The target was a DUF3658 domain-containing protein from Bacillota.

Target sequence: MRIWYDHTPASLCGLHASAALLEDAPCQITVVETPELETKNGVTRRAALCERGPTEMGALLRYERPLPDTDRHALAARWRSLQAENAPLRAEQNHRLTSVPAGFYDAMILSEAPANEIMVAQLIGKVLAECRLGISDQLIYRRIEHLKRSGKFLSVQPSPAPYQEIIRRA

Starting binder sequence: LLERLLRNAKRLIRLSDDENSTFEEVERAAREFAESFDEYAEEDFFDGDSGGGLLVIAILSPRKDNPKKFNIDIILMFRPSNSFN

The two are predicted to dock like this:
């Protein structure tokens, strides 16, 4: 069995869960790891599977490696630990999938907000353009709403369409 | 959901290694595995309102050493929930 993954939180969770599911299975496992970072034209950014075409997927085969039984057991044990912790979010920190609080991305959201007004959709777009965070626009939106309730953002122009609301930093 | 996912995983592994399995049987097992994995991921990986999730793609190919058996490729891809325009 060959498992293809990247360094997005969902894909890393899937890798750990797969190791737990298959911990005692009598199959050999190989993995194809998408490199966490990719440098193109002197620019380094996060790489993800969802942005690759078939030819680019084939190029990843140079990263195919066996998953030793010891690594399979370690991934499985970590998955059980992460599930027992049952945190709101999981993210990779220092090359390790870890439990993180719900506000883990709040500082980044605030850093992308200009000093003047911005539409919610534009702020979400700026956060997502920090490339391959592997988080959804709905997660970012819920944090923007939280930051409004906690006084970090102010509503400048309300809207019946939530993504069209205009906000600013307080 | 985890018990169903475990049964589907074991079934897929068994059928992929069984020379007597038809392609349709192995393909169905692969599809059921991927679907049950998606359901497990949706319930367990993310807060219920966060959106976005794991897309699990299972691909079968005949083995070079024995074309009656199958290799299984599992692709673990982050799926953005919706186009946000």
């Amino acid at each position: 069995m060959r498992i293809w993954y990247d360094h997005t939180p969902a894909s890393l969770c899937g890798l750990h869960a797969s190791a737990a599911l298959l911990e005692d299975a009598p199959c050999q496992i190989t993995v194809v790891e998408t490199p966490e970072l990719e440098t193109k034209n002197g620019v380094t950014r996060r790489a993800a599977l969802c942005e690759r075409g078939p030819t680019e997927m084939g190029a990843l085969l140079r990263y195919e490696r066996p998953l030793p039984d010891t690594d399979r057991h370690a991934l499985a044990a970590r998955w059980r630990s992460l599930q027992a912790e049952n945190a709101p979010l999981r993210a990779e920190q220092n090359h390790r999938l870890t439990s993180v609080p719900a506000g883990f991305y709040d500082a980044m959201i605030l850093s992308e907000a200009p000093a003047n007004e911005i539409m919610v959709a534009q702020l979400i777009g700026k956060v997502l353009a920090e490339c391959r965070l592997g988080i959804s626009d709905q997660l970012i939106y819920r944090r923007i709403e939280h930051l409004k309730r906690s006084g970090k953002f102010l509503s400048v122009q309300p809207s019946p369409a939530p993504y069209q609301e205009i906000i600013r930093r307080a | 959901l985890l018990e169903r996912l475990l049964r589907n995983a074991k079934r897929l592994i068994r059928l992929s290694d069984d020379e007597n399995s038809t392609f349709e049987e192995v393909e169905r097992a692969a599809r059921e595995f991927a679907e049950s994995f998606d359901e497990y991921a949706e319930e367990d990986f993310f807060d219920g309102d966060s959106g976005g999730g794991l897309l699990v793609i299972a691909i079968l190919s005949p083995r070079k050493d024995n074309p009656k058996k199958f290799n299984i490729d599992i692709i673990l891809m982050f799926r953005p929930s919706n186009s946000f325009n």

All structures and changes in binding described here were predicted by computation, and none was confirmed by measurement.

## Step 1: Second helix and strand

The first substitutions in the binder were D44F, I75M and M77F. Asp44 had hydrogen-bonded to the target's Gln83 and Arg90, Ile75 had rested on its Trp4 and Met57, and Met77 on its Leu49 and Cys50. The predicted verdict for binding was little change, so the starting design stayed. Phe44 kept only the backbone bond to Arg90, while Met75 and Phe77 retained the old packing, suggesting some freedom among hydrophobic side chains there.

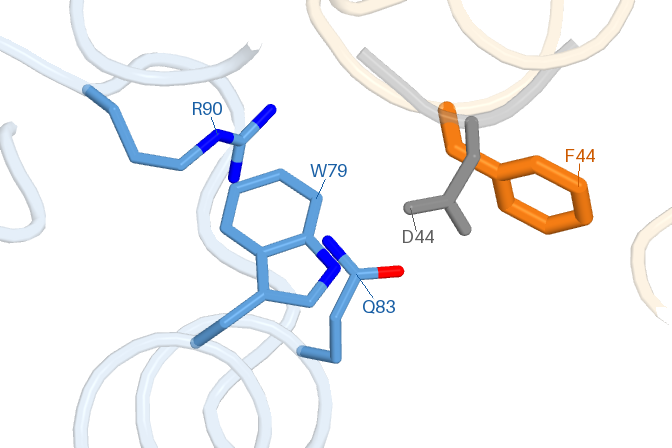
D44F beside the target's Trp79, Gln83 and Arg90, with the old side chain gray, the new one orange and target residues blue. The close-ups each come from a single predicted structure, whose polar contacts are dashed; only those that persist from model to model count as bonds in the text.

## Step 2: Both helices and a loop

Next came L2R, F37W and G51E. Phe37 had lain against the target's helix at Gly14, Ala17 and Leu21, while Leu2 and Gly51 only grazed the target. In prediction, this variant underperformed the best design so far. Trp37 also reached the target's Ser18 and Glu51 met its Gln138, but Arg2 remained peripheral. The added contacts did not explain the loss.

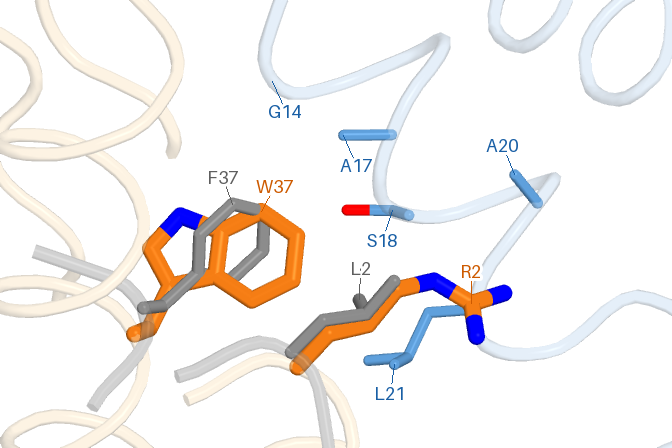
F37W and L2R near the target's Gly14, Ala17, Ser18, Ala20 and Leu21.

## Step 3: Around the central loop

F37L, S50R and L54I replaced the same ring, a serine whose backbone bonded to the target's Ser136, and a leucine touching its Ala10. Modelled affinity fell. Ile54 still met Ala10, but Arg50 lost the bond and Leu37 merely brushed the target's Ser18. Leucine was probably too small to replace the ring.

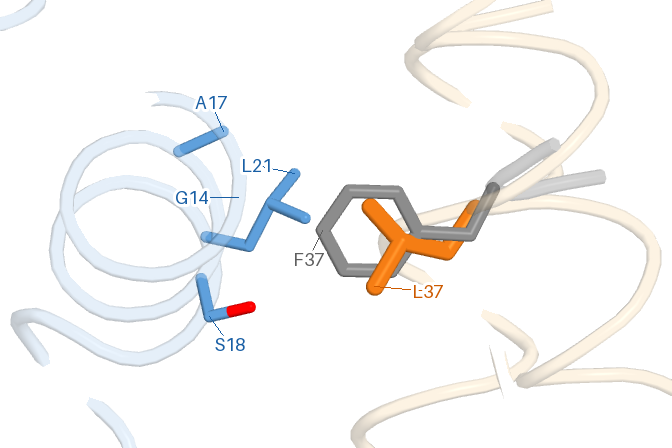
F37L facing the target's Gly14, Ala17, Ser18 and Leu21.

## Step 4: The end of the second helix

This step combined G48K, S50G and L55K. Of the old residues, only Ser50 had a steady contact, with the target's Ser136. Predicted affinity went up, making this the best design so far, and all three substitutions were carried forward.

Lys48 hydrogen-bonded to the target's Asn86, lay along Pro88 and Arg90, and paired its backbone with that of Arg90. Gly50 bonded backbone to backbone with Ser136, while Lys55 made no lasting contact. Lysine's reach and glycine's flexibility may both have helped the binder fit the target's loops.

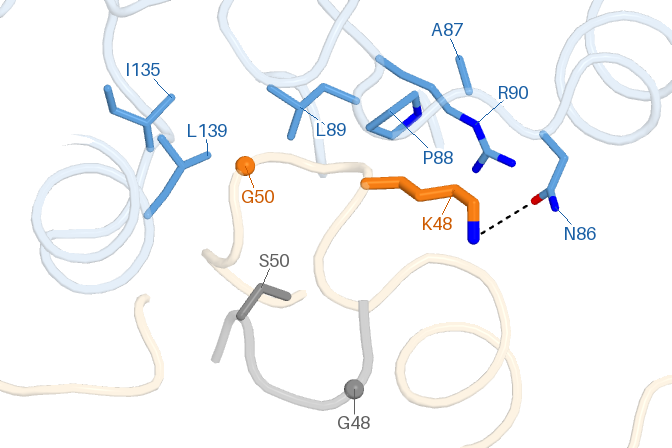
G48K and S50G near the target's Asn86, Pro88, Arg90 and Ile135, with the old binder laid onto the new pose.

## Step 5: The middle of the interface

F45W, D73W and L76V were tried together. Phe45 had covered the target's Cys13, Gly14, Ala17 and Trp79. Asp73 had formed a salt bridge with its Arg2 and a hydrogen bond with Trp4, and Leu76 had nestled against its Ile3, Gly14 and Leu15.

The computed outcome was a large loss. Trp45 kept the old partners, but Trp73 lost both polar interactions and the shorter Val76 no longer reached Ile3 or Leu15. Either strand substitution could have been costly.

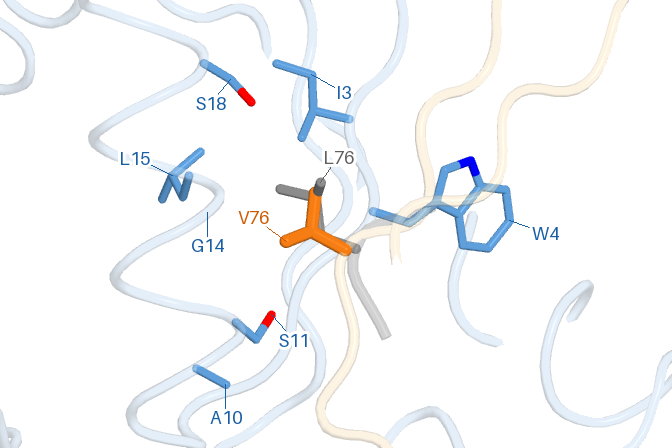
L76V among the target's Ile3, Ser11, Gly14 and Leu15.

## Step 6: The margins

L6I, D47N and F84H altered a leucine on the target's Leu21, an aspartate salt-bridged to its Arg142, and a ring skimming its Tyr163. The predicted verdict was essentially no change, and the step 4 design stayed. Ile6 kept its packing, whereas Asn47 and His84 had no steady partners, so this salt bridge appeared dispensable.

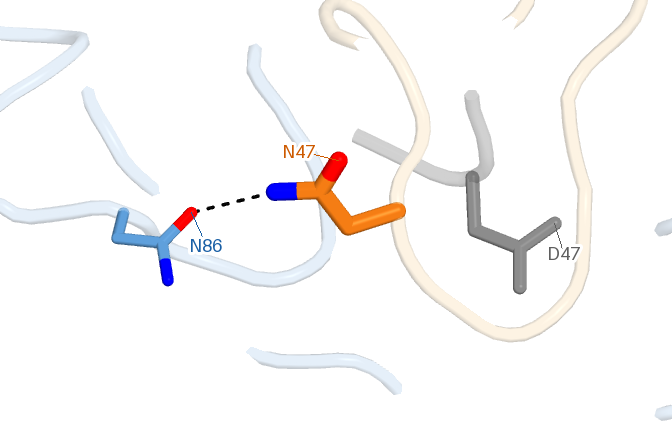
D47N near the target's Asn86, with the old binder laid onto the new pose.

## Step 7: Three hydroxyl groups

F37Y, G50T and F78Y followed. Phe37 had packed on the target's helix, Gly50 had bonded to its Ser136, and Phe78 had contacted its Thr8, Ala10 and Gly134. Modelled binding paralleled the best design so far, which was retained. Tyr37 hydrogen-bonded to the target's Gly14 and Ser18, and Tyr78 to the Ser136 backbone, but Thr50 lost its bonds to Ser136. Gains and losses may have cancelled.

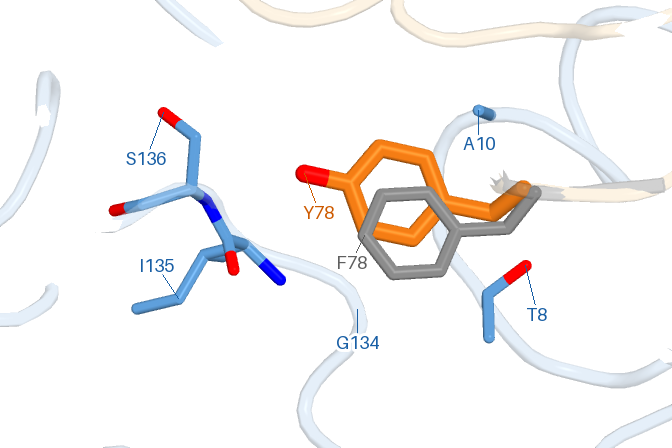
F78Y beside the target's Thr8, Ala10, Gly134, Ile135 and Ser136.

## Step 8: Near both ends of the chain

Before L5I, M77T and N82Q, Leu5 had touched the target's Leu21, Met77 its Leu49 and Cys50, and Asn82 had hydrogen-bonded to its Asp137. With these introduced, predicted affinity fell. Ile5 stayed on Leu21, Gln82 lost its partner, and Thr77 traded packing for a bond to the Cys50 backbone. Since phenylalanine had been tolerated, position 77 probably needed hydrophobic bulk.

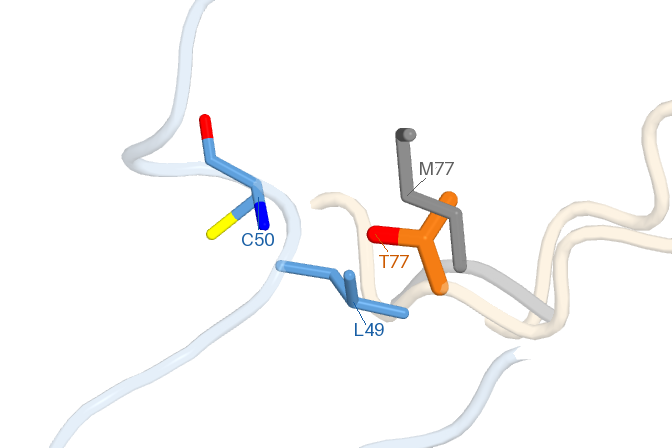
M77T opposite the target's Leu49 and Cys50.

## Step 9: First helix, strand and tail

L5I returned with D73M and S81L. Leu5 and Asp73 had their earlier partners, and Ser81 had grazed the target's Gln138. Predicted affinity went down sharply. Ile5 still touched the target's Leu21, though the binder's Leu6 no longer did, and Leu81 found no partner. Met73 lay against the target's Arg2 and Trp4 without the salt bridge or hydrogen bond, a likely source of the loss.

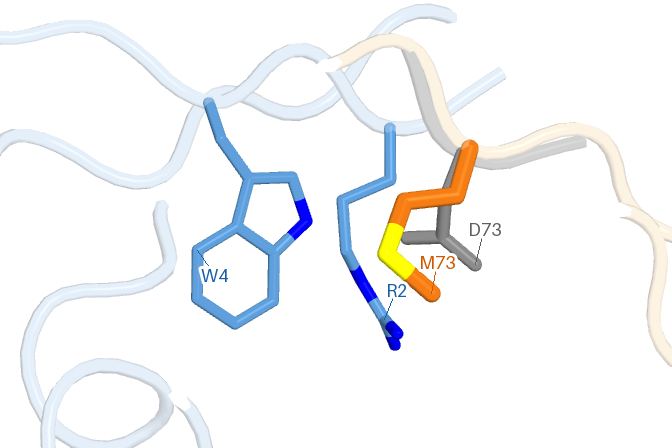
D73M beside the target's Arg2 and Trp4.

## Step 10: A ring and two strand positions

F33W enlarged a ring resting on the target's Leu21, while D73S and L76Q replaced the partners of its Arg2 and of its Ile3 and Leu15. The modelled outcome was a large loss. Trp33 additionally reached the target's Met1, and Ser73 bonded to Trp4 but formed no salt bridge. Gln76 bonded to the target's Ser18 yet left Ile3 and Leu15, probably a poor trade in a hydrophobic pocket.

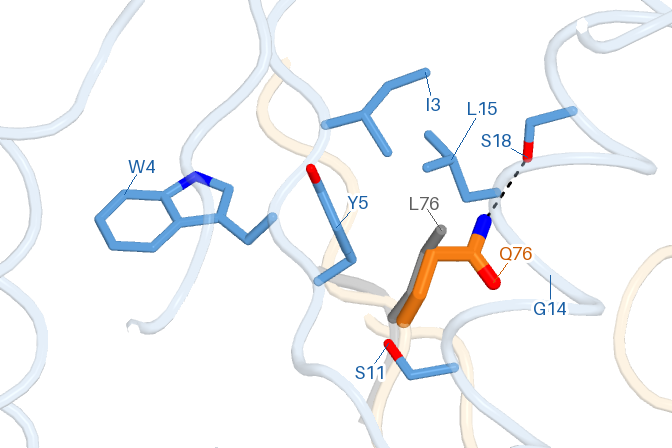
L76Q among the target's Ile3, Tyr5, Gly14, Leu15 and Ser18.

## Step 11: Both strands

The substitutions were L54Y, I72M and D73Q. Leu54 had touched the target's Ala10, Ile72 had packed on its Met1 and paired with the Arg2 backbone, and Asp73 had held the salt bridge. The predicted verdict was severe impairment. Tyr54 and Met72 preserved the old contacts, and Gln73 hydrogen-bonded to both Arg2 and Trp4. This suggested that neutral hydrogen bonds could not replace the negative charge.

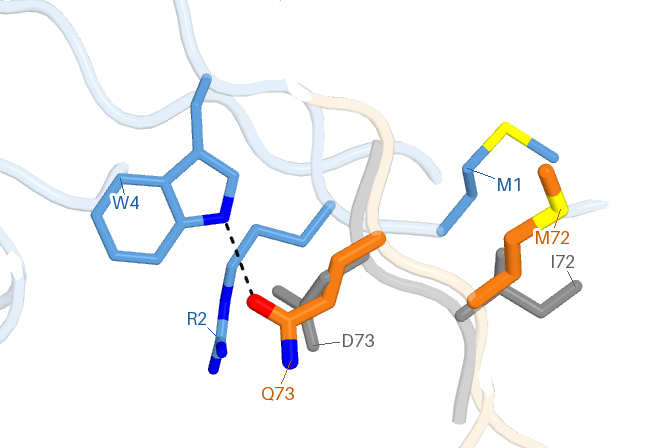
D73Q and I72M alongside the target's Met1, Arg2 and Trp4.

## Step 12: Helix, loop and first strand

L5A, G50Q and L54E changed the residues contacting the target's Leu21, Ser136 and Ala10, respectively. The variant was predicted to underperform the best design so far. Ala5 still reached Leu21, but Gln50 lost the bonds to Ser136 and Glu54 left Ala10. Glutamine, like arginine earlier, may have been too long for the loop.

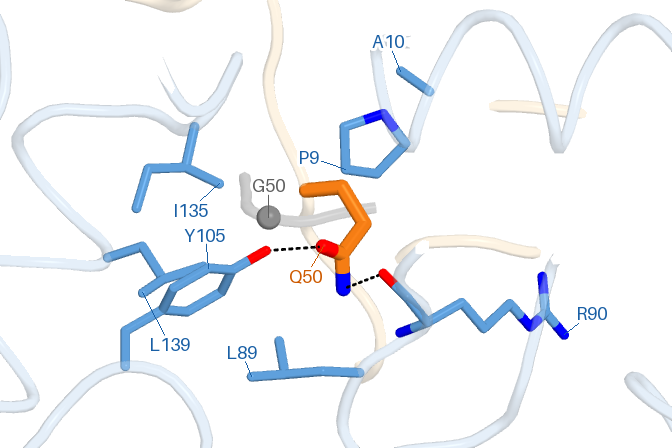
G50Q near the target's Pro9, Ala10, Leu89, Ile135 and Leu139.

## Step 13: A leucine and two rings

D44L, L76F and F78Y came next. Asp44 had bonded to the target's Gln83 and Arg90, Leu76 had occupied the pocket at its Ile3 and Leu15, and Phe78 had lain by its Gly134. Computed affinity held about steady, so the step 4 design stayed. Leu44 gave up the polar interactions, and Tyr78 bonded to the target's backbone at Ile135 and Ser136. Unlike valine and glutamine, Phe76 still reached Ile3 and Leu15, perhaps explaining why it was tolerated.

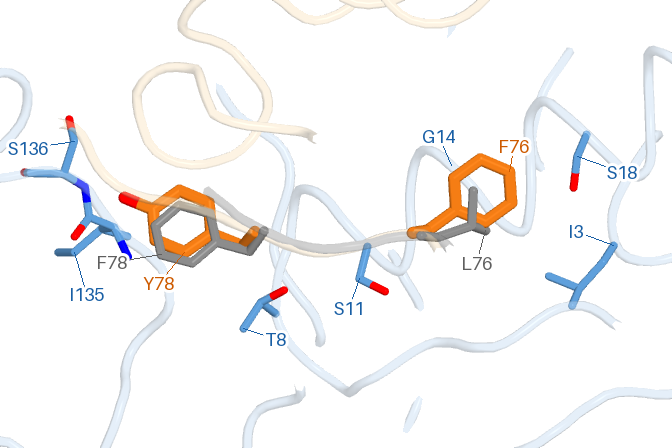
L76F and F78Y with the target's Ile3, Thr8, Gly14, Ile135 and Ser136.

## Step 14: Second helix and first strand

F45L, K48R and L54I replaced the ring by the target's Cys13 and Trp79, the lysine on its Asn86 loop, and the leucine on its Ala10. Predicted affinity went down. Ile54 kept its contact, but Leu45 lost all steady packing. Arg48 still bonded to Asn86 while bringing its charge close to the target's Arg90. Lost packing and repulsion were both plausible causes.

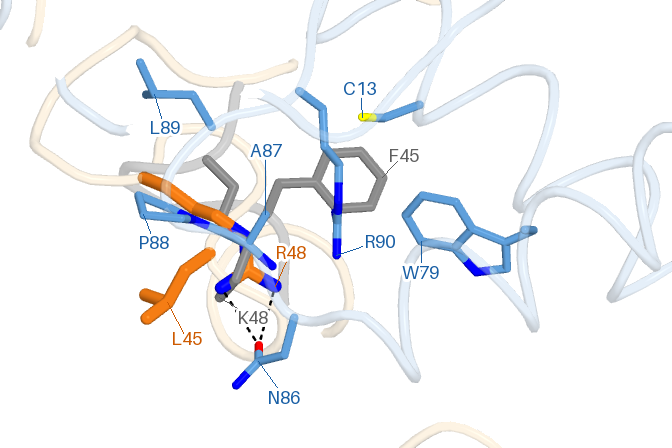
K48R and F45L near the target's Cys13, Trp79, Asn86 and Arg90.

## Step 15: Both helices and the second strand

L2A and D49P accompanied D73M. Leu2 had brushed the target's Leu21, Asp49 had rested on its Pro9 and Ala10, and Asp73 had paired with its Arg2. The predicted outcome was a loss. Ala2 and Pro49 made no steady contacts, and Met73 touched only the target's Trp4. The missing salt bridge was again a suspect, though proline may also have distorted the helix end.

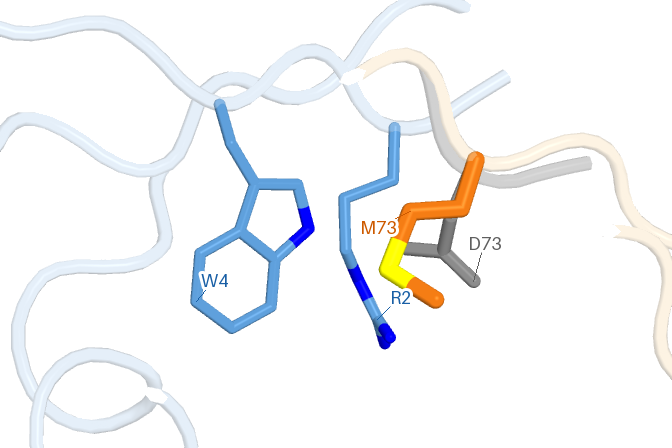
D73M next to the target's Arg2 and Trp4.

## Step 16: Helix end and strand ends

This step introduced D49A, N71L and F78R. Asp49 had touched the target's Pro9 and Ala10, Asn71 had lacked a steady partner, and Phe78 had packed on the target's Thr8, Ala10 and Gly134. The predicted verdict was improvement, and all three were carried into the new best design so far.

Ala49 kept the old contacts, and Leu71 added packing on the target's Arg2. Arg78 preserved the ring's packing while hydrogen-bonding to the Gly134 and Ile135 backbone, as suits a long side chain tipped with donors. Tyrosine had also bonded to this loop without a net predicted gain, so the credit could not go to those bonds alone.

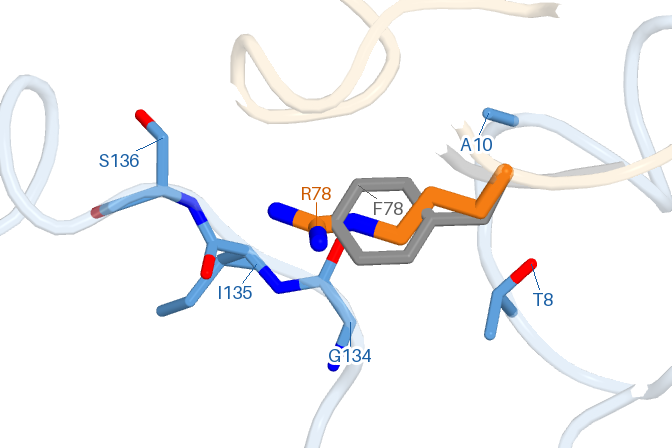
F78R beside the target's Thr8, Ala10, Gly134 and Ile135.

## Step 17: Both helices and the tail

L5A, F37W and F84I altered residues packed on the target's Leu21, its helix from Gly14 to Leu21, and its Tyr163, respectively. In prediction, the variant fell far short of the best design so far. Ala5 still touched Leu21, Trp37 bonded to Ser18 but left Leu21, and Ile84 lost Tyr163. Thinner coverage of Leu21 may have contributed, though the contacts did not fully explain so large a drop.

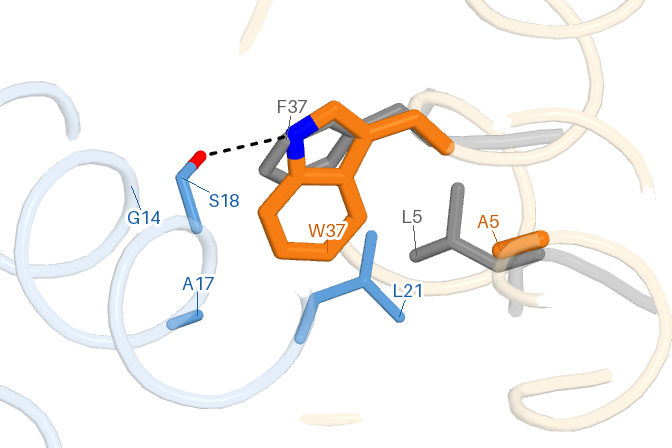
F37W and L5A against the target's Gly14, Ala17, Ser18 and Leu21.

## What the target wanted

The best design overall came from step 16. It carried G48K, D49A, S50G, L55K, N71L and F78R, had a confidently modelled interface, and was predicted to bind better than the starting design.

Final binder sequence: LLERLLRNAKRLIRLSDDENSTFEEVERAAREFAESFDEYAEEDFFDKAGGGGLKVIAILSPRKDNPKKFLIDIILMRRPSNSFN

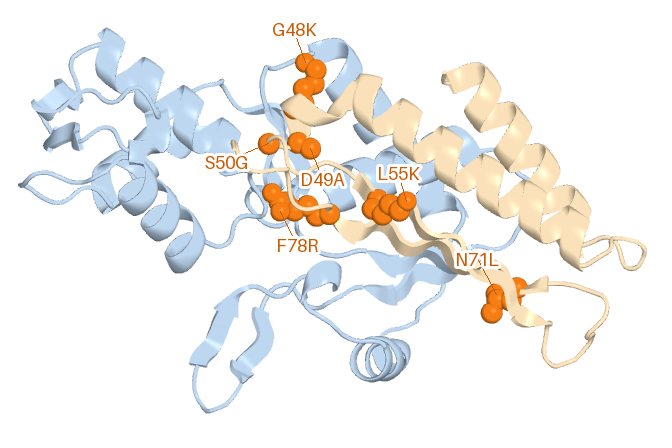
The whole final complex, with the target pale blue, the binder pale orange and side chains that differ from the start as orange spheres.

The predictions favored a binder strand, Ile72 through Leu76, paired with the target's backbone at Arg2 and Trp4. On it, they favored aspartate at 73 opposite Arg2, leucine or phenylalanine at 76, and sizeable hydrophobic residues at 75 and 77. Against the target's helix, they favored phenylalanine at binder positions 37 and 45, with tyrosine tolerated at 37. Near the target's loops, the preferred combination was the binder's Lys48, Ala49, Gly50 and Arg78, with Leu71 at the strand's far end. Binder positions 44 and 47 appeared more forgiving.

The predictions argued most consistently against removing the charge at binder position 73. They also disfavored valine or glutamine at 76, threonine at 77, leucine or tryptophan at 37 and 45, long side chains at 50, and the replacements tried for Leu5 and Leu54. Because substitutions always came in groups, each of these preferences remained an inference.